# Side-chain replacements in a minibinder against a WxcM-like domain

The binder covers a mixed surface on the C-terminal WxcM-like domain from Algoriphagus. The patch includes a positively charged loop near the start of the chain, a loop bearing a tryptophan and a glutamine, and helical segments near the end of the chain.

Target sequence: MATTELNNKRLEYHAPWQIEIPGHANESGSVHFWENFQLFPNGVLRCFWISGVKEGESRGNHAHWQESQVIVSIAGKLEIKVIGLDGNTTVFILERPGVGLYIPPLNWIEIHFSADAVLLGLGDRAFSEADYIRDKNYFGSLQ

Starting design, a helical minibinder of 82 residues: GLSKEEAGKLANFVQFSLVEIEQKNGGDPAKAKEIQKIGKEARRLLKAGNEAAFDRLVDENLPPELREELAEFKKEVYAARQ

Co-folded model of the target and the binder:
Amino acid sequence: MATTELNNKRLEYHAPWQIEIPGHANESGSVHFWENFQLFPNGVLRCFWISGVKEGESRGNHAHWQESQVIVSIAGKLEIKVIGLDGNTTVFILERPGVGLYIPPLNWIEIHFSADAVLLGLGDRAFSEADYIRDKNYFGSLQ
Amino acid sequence: GLSKEEAGKLANFVQFSLVEIEQKNGGDPAKAKEIQKIGKEARRLLKAGNEAAFDRLVDENLPPELREELAEFKKEVYAARQ
């Protein structure tokens, strides 16, 4: 049974950063994999992918209280606008599977997709609606 | 009174505690809305300096274990002022 251990309630804010996703490629294709227990000590507890997003539409539009995520572009291009709890705005471009974005809690994200983009997401917690911050004005009030 | 940073830490502790309770209880979406409302109120009360109302909110919504943890966290937050 999971407990409230790990002092998650004392979480300090950290901004997101780009990471390398291990893998190898040749003329016949590529493979990439996730085995990073430093960032995800309990492994991946949820995995999701998003495709078929019409150009000009966005996804995300939320922050999380406790979940950390890694976002990877497995096809196409992702433009990820992040508004941190510190009020700073940063834009990351992901356009190949060997580069991911590690997004700690309390970072508001808005994601725009190229026409052919497919986003892979990895999360370190099971889905919890209570963990979402979906009101952008409320998120701003936390800053 | 509490500084903005201190109020934020205490409010976050309550919010994170409520999220963890919800996760242990299977992630009920209807309860998620209630939890968000309670967390927002806790933050509002602390920002307003209404610690008595914040304490009552905590007593009504957190189990004894988490109330004890919060009390210890408060001591840590106040001690860090040195």
């Amino acid at each position: 049974m999971a407990t409230t251990e790990l002092n998650n309630k004392r979480l300090e804010y950290h901004a997101p950063w780009q990471i390398e996703i291990p893998g190898h490629a040749n003329e016949s294709g590529s493979v990439h994999f996730w085995e990073n227990f430093q960032l995800f000590p309990n492994g991946v507890l949820r995995c999701f992918w998003i495709s078929g997003v019409k150009e000009g539409e966005s996804r995300g539009n939320h922050a999380h209280w406790q979940e950390s995520q890694v976002i990877v572009s497995i096809a196409g291009k992702l433009e990820i606008k992040v508004i941190g709890l510190d009020g700073n705005t940063t834009v990351f471009i992901l356009e190949r599977p060997g580069v991911g974005l590690y997004i700690p809690p309390l970072n508001w994200i808005e994601i725009h997709f190229s026409a052919d983009a497919v986003l892979l997401g990895l999360g370190d917690r099971a889905f919890s609606e209570a963990d979402y911050i979906r009101d952008k004005n409320y998120f701003g009030s936390l800053q | 009174g509490l500084s903005k940073e201190e109020a934020g830490k205490l409010a976050n502790f309550v919010q994170f505690s409520l999220v963890e309770i919800e996760q242990k209880n299977g992630g009920d979406p209807a309860k998620a809305k209630e939890i968000q409302k309670i967390g927002k109120e806790a933050r509002r009360l602390l920002k307003a300096g209404n610690e008595a109302a914040f304490d009552r909110l905590v007593d009504e919504n957190l189990p004894p274990e988490l109330r004890e943890e919060l009390a210890e966290f408060k001591k840590e937050v106040y001690a860090a002022r040195q």

Every structure and effect on binding described here comes from a computer prediction of the interface, not from measurement. Each round makes one or more replacements in the reference, meaning the best binder design so far.

1. What does V19->A do, given that this helix 1 valine rests against the target's W65, Q66, A130 and D131? It brings a large predicted loss, and the starting design remains the reference. The variant cannot be placed reliably on the target. Alanine probably leaves too much empty space among those residues.

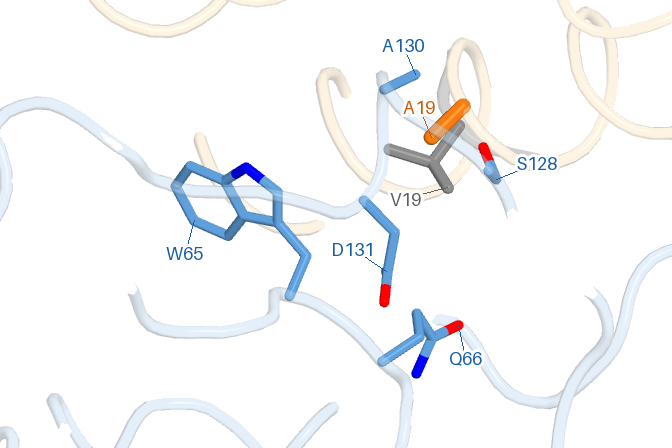
V19->A near target W65, Q66, S128, A130 and D131, with the old side chain gray, the new one orange and target residues blue. Here and below, any dashes link polar atoms that lie close in one sampled model; a bond that most other predictions lack is treated as absent in the text.

2. On helix 2, binder A32 lies against target E129 and A130, so how does A32->L fare? The variant is expected to be a much weaker binder, and alanine stays. No dependable binding arrangement emerges, which suggests that the two proteins approach too closely here to admit a leucine.

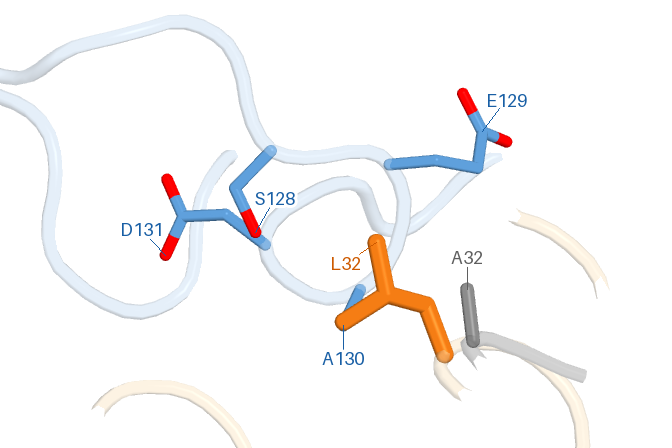
A32->L laid onto the reference's pose, with target S128, E129, A130 and D131.

3. What follows from F73->Q, which removes a helix 4 ring that leans on target R10? The result is a predicted gain, and this design becomes the reference. Q73 only grazes target K9, but elsewhere binder N12 meets target W65, while binder Q15 and Q36 engage target Y138. Some contacts disappear, including binder E69's salt bridge to target K9. The benefit may come from the wider interface settling differently.

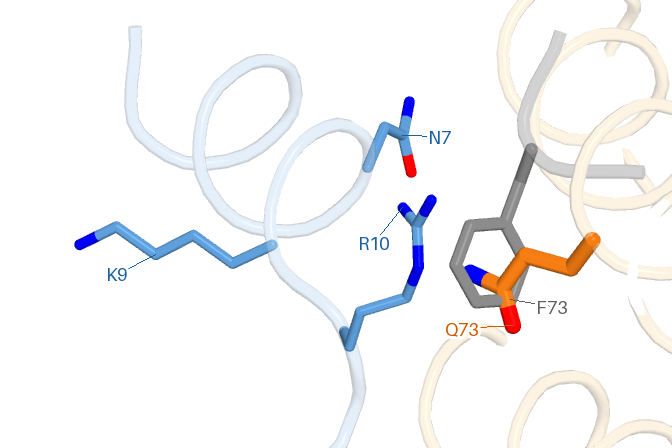
F73->Q beside target N7, K9 and R10.

4. Binder Q15, on helix 1, touches target W65 and Y138 and hydrogen-bonds to the latter, so what does Q15->H change? Predicted binding is about the same, and the reference stands. Histidine hydrogen-bonds to both aromatic residues, while binder Q36 loses touch with target Y138. One polar side chain seems able to stand in for the other.

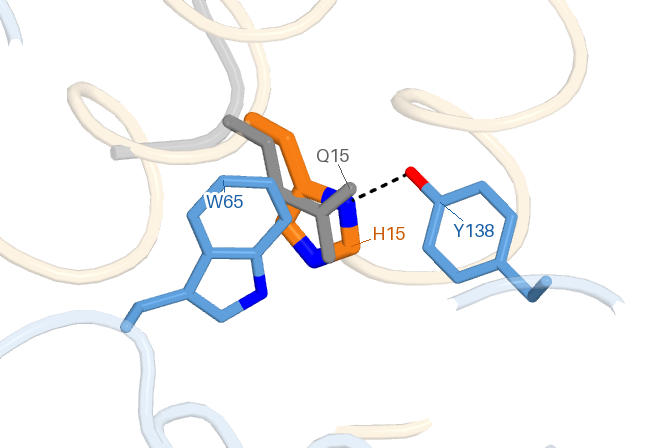
Q15->H with target W65 and Y138.

5. How does V19->P affect the spot where valine meets target W65, Q66, A130 and D131? The predicted loss is large, so valine stays, and the variant finds no convincing position on the target. Proline lacks the backbone NH that a helix needs, so it probably distorts helix 1 as well as changing the fit.

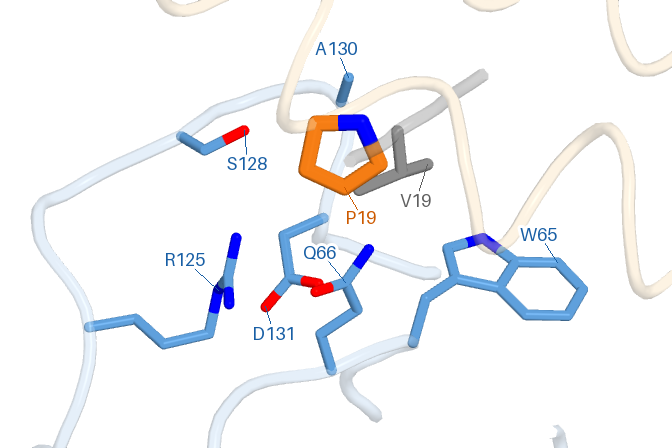
V19->P amid target W65, Q66, R125, S128, A130 and D131.

6. What happens with N12->Y/F16->Q/Q23->E, all on helix 1? In the reference, N12 touches target W65 and L142, F16 covers target L11, W65 and Q66, and Q23 hydrogen-bonds to target R125 and D131. Predicted binding holds level, and the set is not kept. The binder shifts: Y12 lies against target K9, R10, L11 and W65, Q16 hydrogen-bonds to target Q66, and E23 forms a salt bridge with target R125. The new tyrosine may compensate for the ring removed at 16.

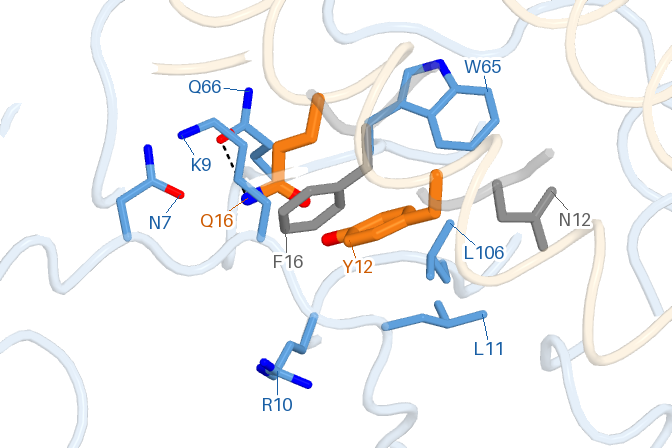
N12->Y/F16->Q with target N7, K9, R10, L11, W65, Q66 and L106.

7. What about F16->W/V19->L/Q23->H, which alters two side chains resting on target W65 and Q66, plus the glutamine bonded to target R125 and D131? This design is expected to be a far weaker binder and is dropped. It docks differently, with W16 moving to target R10, E12, Y13, L85 and L106, while L19 and H23 both meet target W65. Leucine may overfill valine's site, but no single replacement can be blamed.

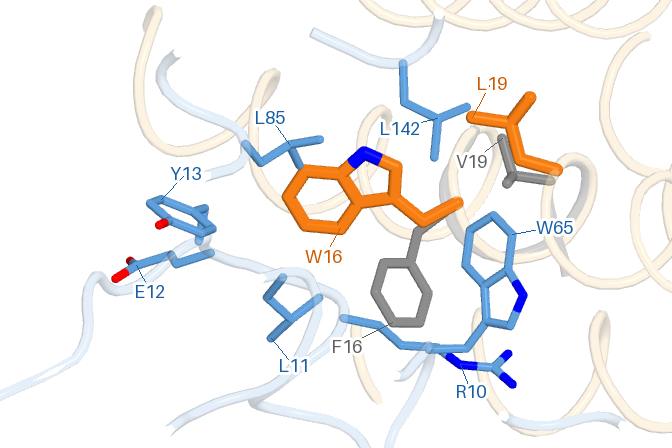
F16->W/V19->L, with the old binder laid onto the new pose, near target R10, L11, E12, Y13, W65, L85 and L142.

8. Binder A7, on helix 1, has no lasting contact with the target, so what comes of A7->V? A predicted loss follows, and alanine is retained. Valine has no steady partner on the target either, so the contacts do not explain the result. Its lower tendency to form helices is one possibility.

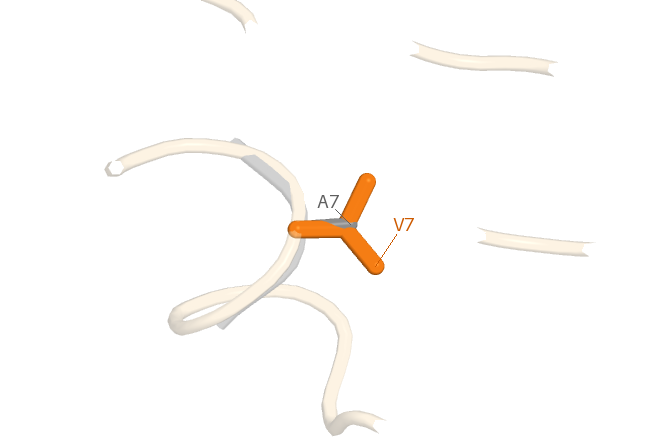
A7->V, with no target residue close enough to be drawn.

9. What is the effect of Q15->E, where glutamine lies against target W65 and hydrogen-bonds to target Y138? The variant is expected to be a stronger binder and takes over as the reference. Glutamate touches and hydrogen-bonds to both residues. Histidine does so too without a predicted gain, so the difference may be that a charged carboxylate accepts these bonds better.

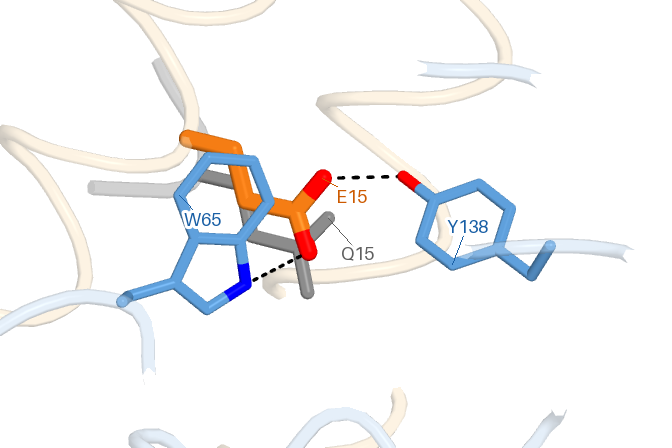
Q15->E next to target W65 and Y138.

10. How does the design respond to E20->D, which shortens a helix 1 side chain hydrogen-bonded to target Q66? The prediction hardly moves, and glutamate stays. Aspartate still touches target Q66 but exchanges the hydrogen bond for a salt bridge with target R125, plausibly an even trade.

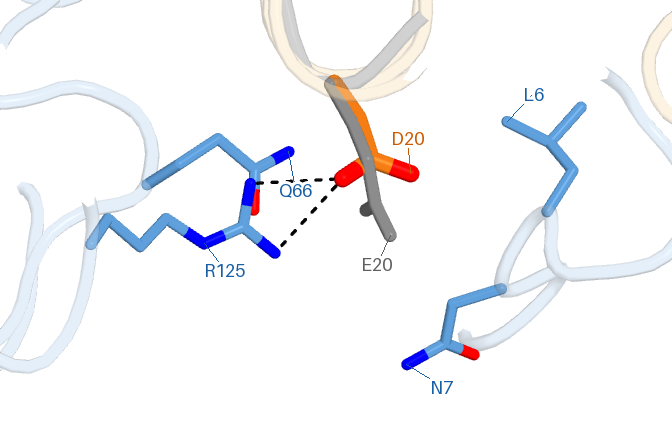
E20->D near target L6, N7, Q66 and R125.

11. With binder E15 bonded to target W65 and Y138, what does E15->G do? It causes a large predicted loss, so E15 remains. Glycine scarcely reaches target W65, both hydrogen bonds vanish, and binder N12 also parts from that tryptophan. The missing side chain is the likely cause, perhaps compounded by a more flexible helix.

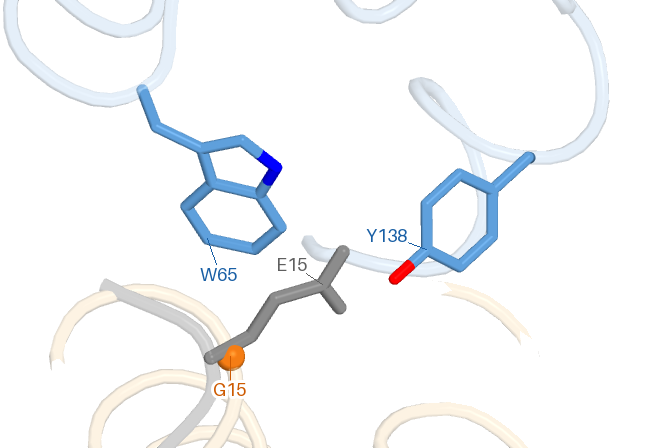
E15->G beside target W65 and Y138.

12. Where does F16->W/L66->S/E69->D lead? Beforehand, F16 covers target L11, W65 and Q66, while on helix 4, L66 touches target N7 and E69 pairs with target R10. The combination yields a predicted gain and becomes the reference. W16 keeps phenylalanine's partners and adds target K9 and R10. S66 makes no persistent contact, and D69 touches target N8 and hydrogen-bonds to the backbone of target K9. A broader hold on this loop may be responsible, though the credit cannot be divided among the replacements.

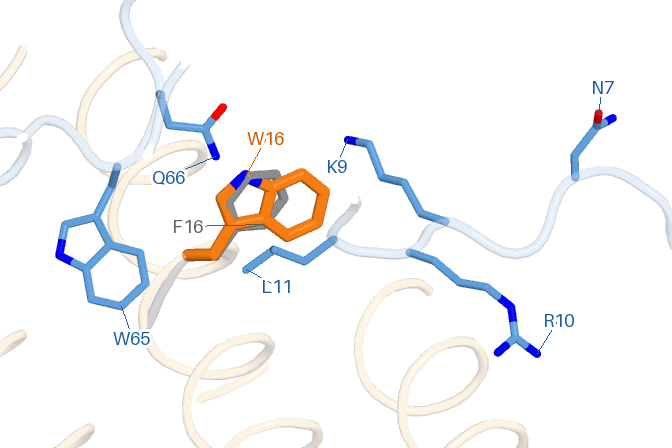
F16->W with target N7, K9, R10, L11, W65 and Q66.

13. What does Q23->E do alone, when glutamine touches target Q66 and S128 and hydrogen-bonds to target R125 and D131? Expected binding is essentially unchanged, and glutamine is kept. E23 forms a salt bridge with target R125 but gives up target Q66 and D131, changes that appear to cancel.

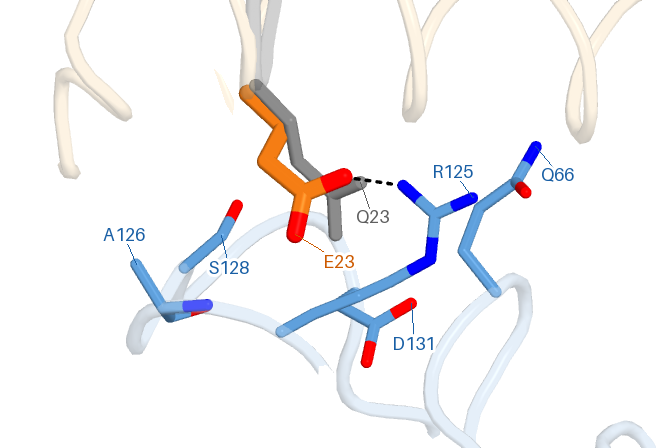
Q23->E among target Q66, R125, A126, S128 and D131.

14. Binder W16 spans target K9, R10, L11, W65 and Q66, so how does W16->V turn out? The variant is expected to be a weaker binder and is set aside. Valine no longer reaches target K9 or R10, and the backbone hydrogen bond to target Q66 is gone. It probably covers too little of this broad surface.

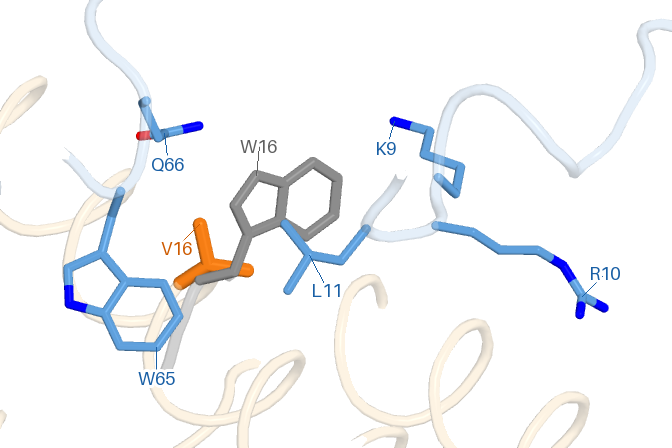
W16->V against target K9, R10, L11, W65 and Q66.

15. And what of W16->L, replacing the same tryptophan between target W65 and the K9 to L11 stretch? Here the predicted loss is large, and tryptophan stays. Like valine, leucine reaches only target L11, W65 and Q66, consistent with a preference for a wide, flat ring. The contacts do not explain why it fares worse than valine.

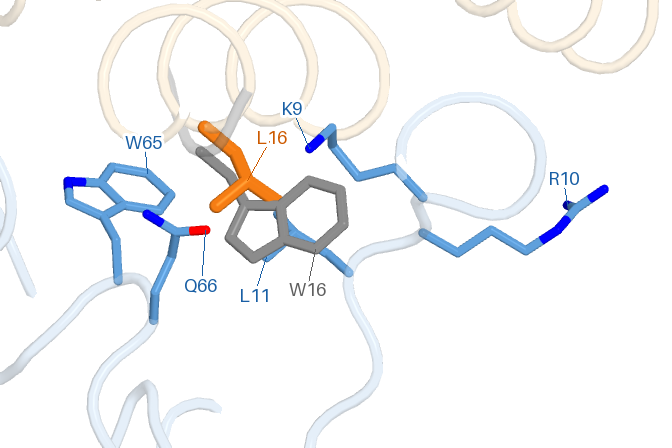
W16->L against target K9, R10, L11, W65 and Q66.

16. What results from K40->I, at a helix 2 lysine that rests on target Y138? There is no clear predicted gain or loss, so the reference is unchanged. Isoleucine meets the same tyrosine, suggesting that this contact uses the side chain's carbon atoms and does not need its charge.

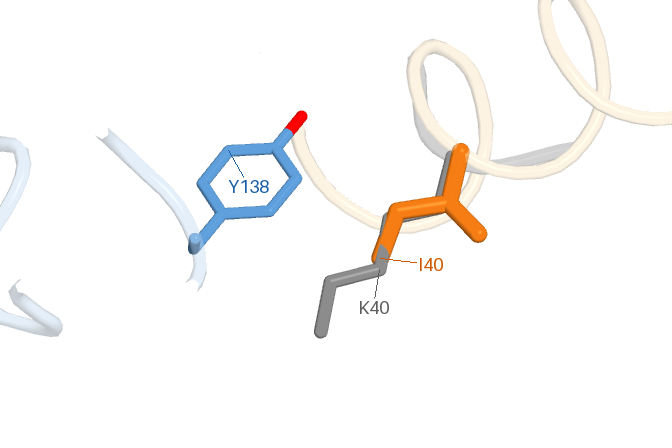
K40->I next to target Y138.

The best design is the reference from round 12, carrying Q15->E/F16->W/L66->S/E69->D/F73->Q. It is expected to be a much stronger binder than the starting design, and its interface is predicted with confidence.

Final sequence: GLSKEEAGKLANFVEWSLVEIEQKNGGDPAKAKEIQKIGKEARRLLKAGNEAAFDRLVDENLPPESREDLAEQKKEVYAARQ

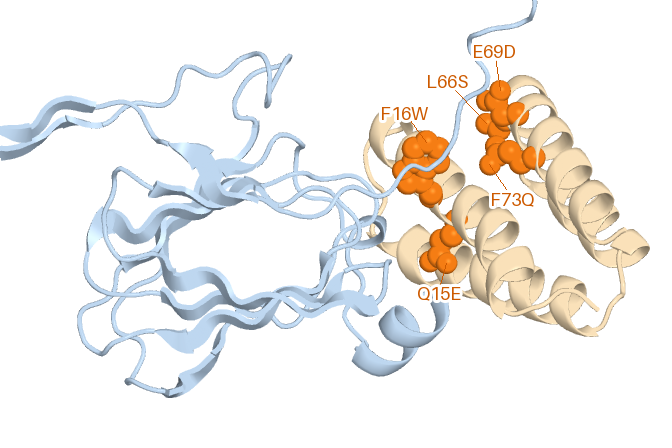
The whole final complex, with the target pale blue, the binder pale orange and side chains that differ from the start as orange spheres.

Against this target, the predictions favor an interface built around binder helix 1 lying across target W65 and Q66. Binder position 15 calls for a hydrogen-bonding partner for target W65 and Y138, with glutamate the best of those tried. Position 19 suits valine. At 16, tryptophan does better than valine or leucine, and glutamine is tolerated in a combination that supplies a ring at 12. Helix 2 favors a small residue at 32. Helix 4 favors glutamine over phenylalanine at 73, while S66 and D69 are supported only together with W16. Binder positions 20, 23 and 40 accept the alternatives tried.

The predictions argue against glycine at 15, smaller aliphatic side chains at 16, alanine or proline at 19 and leucine at 32. They also disfavor valine at 7, even though that binder position lies outside the interface.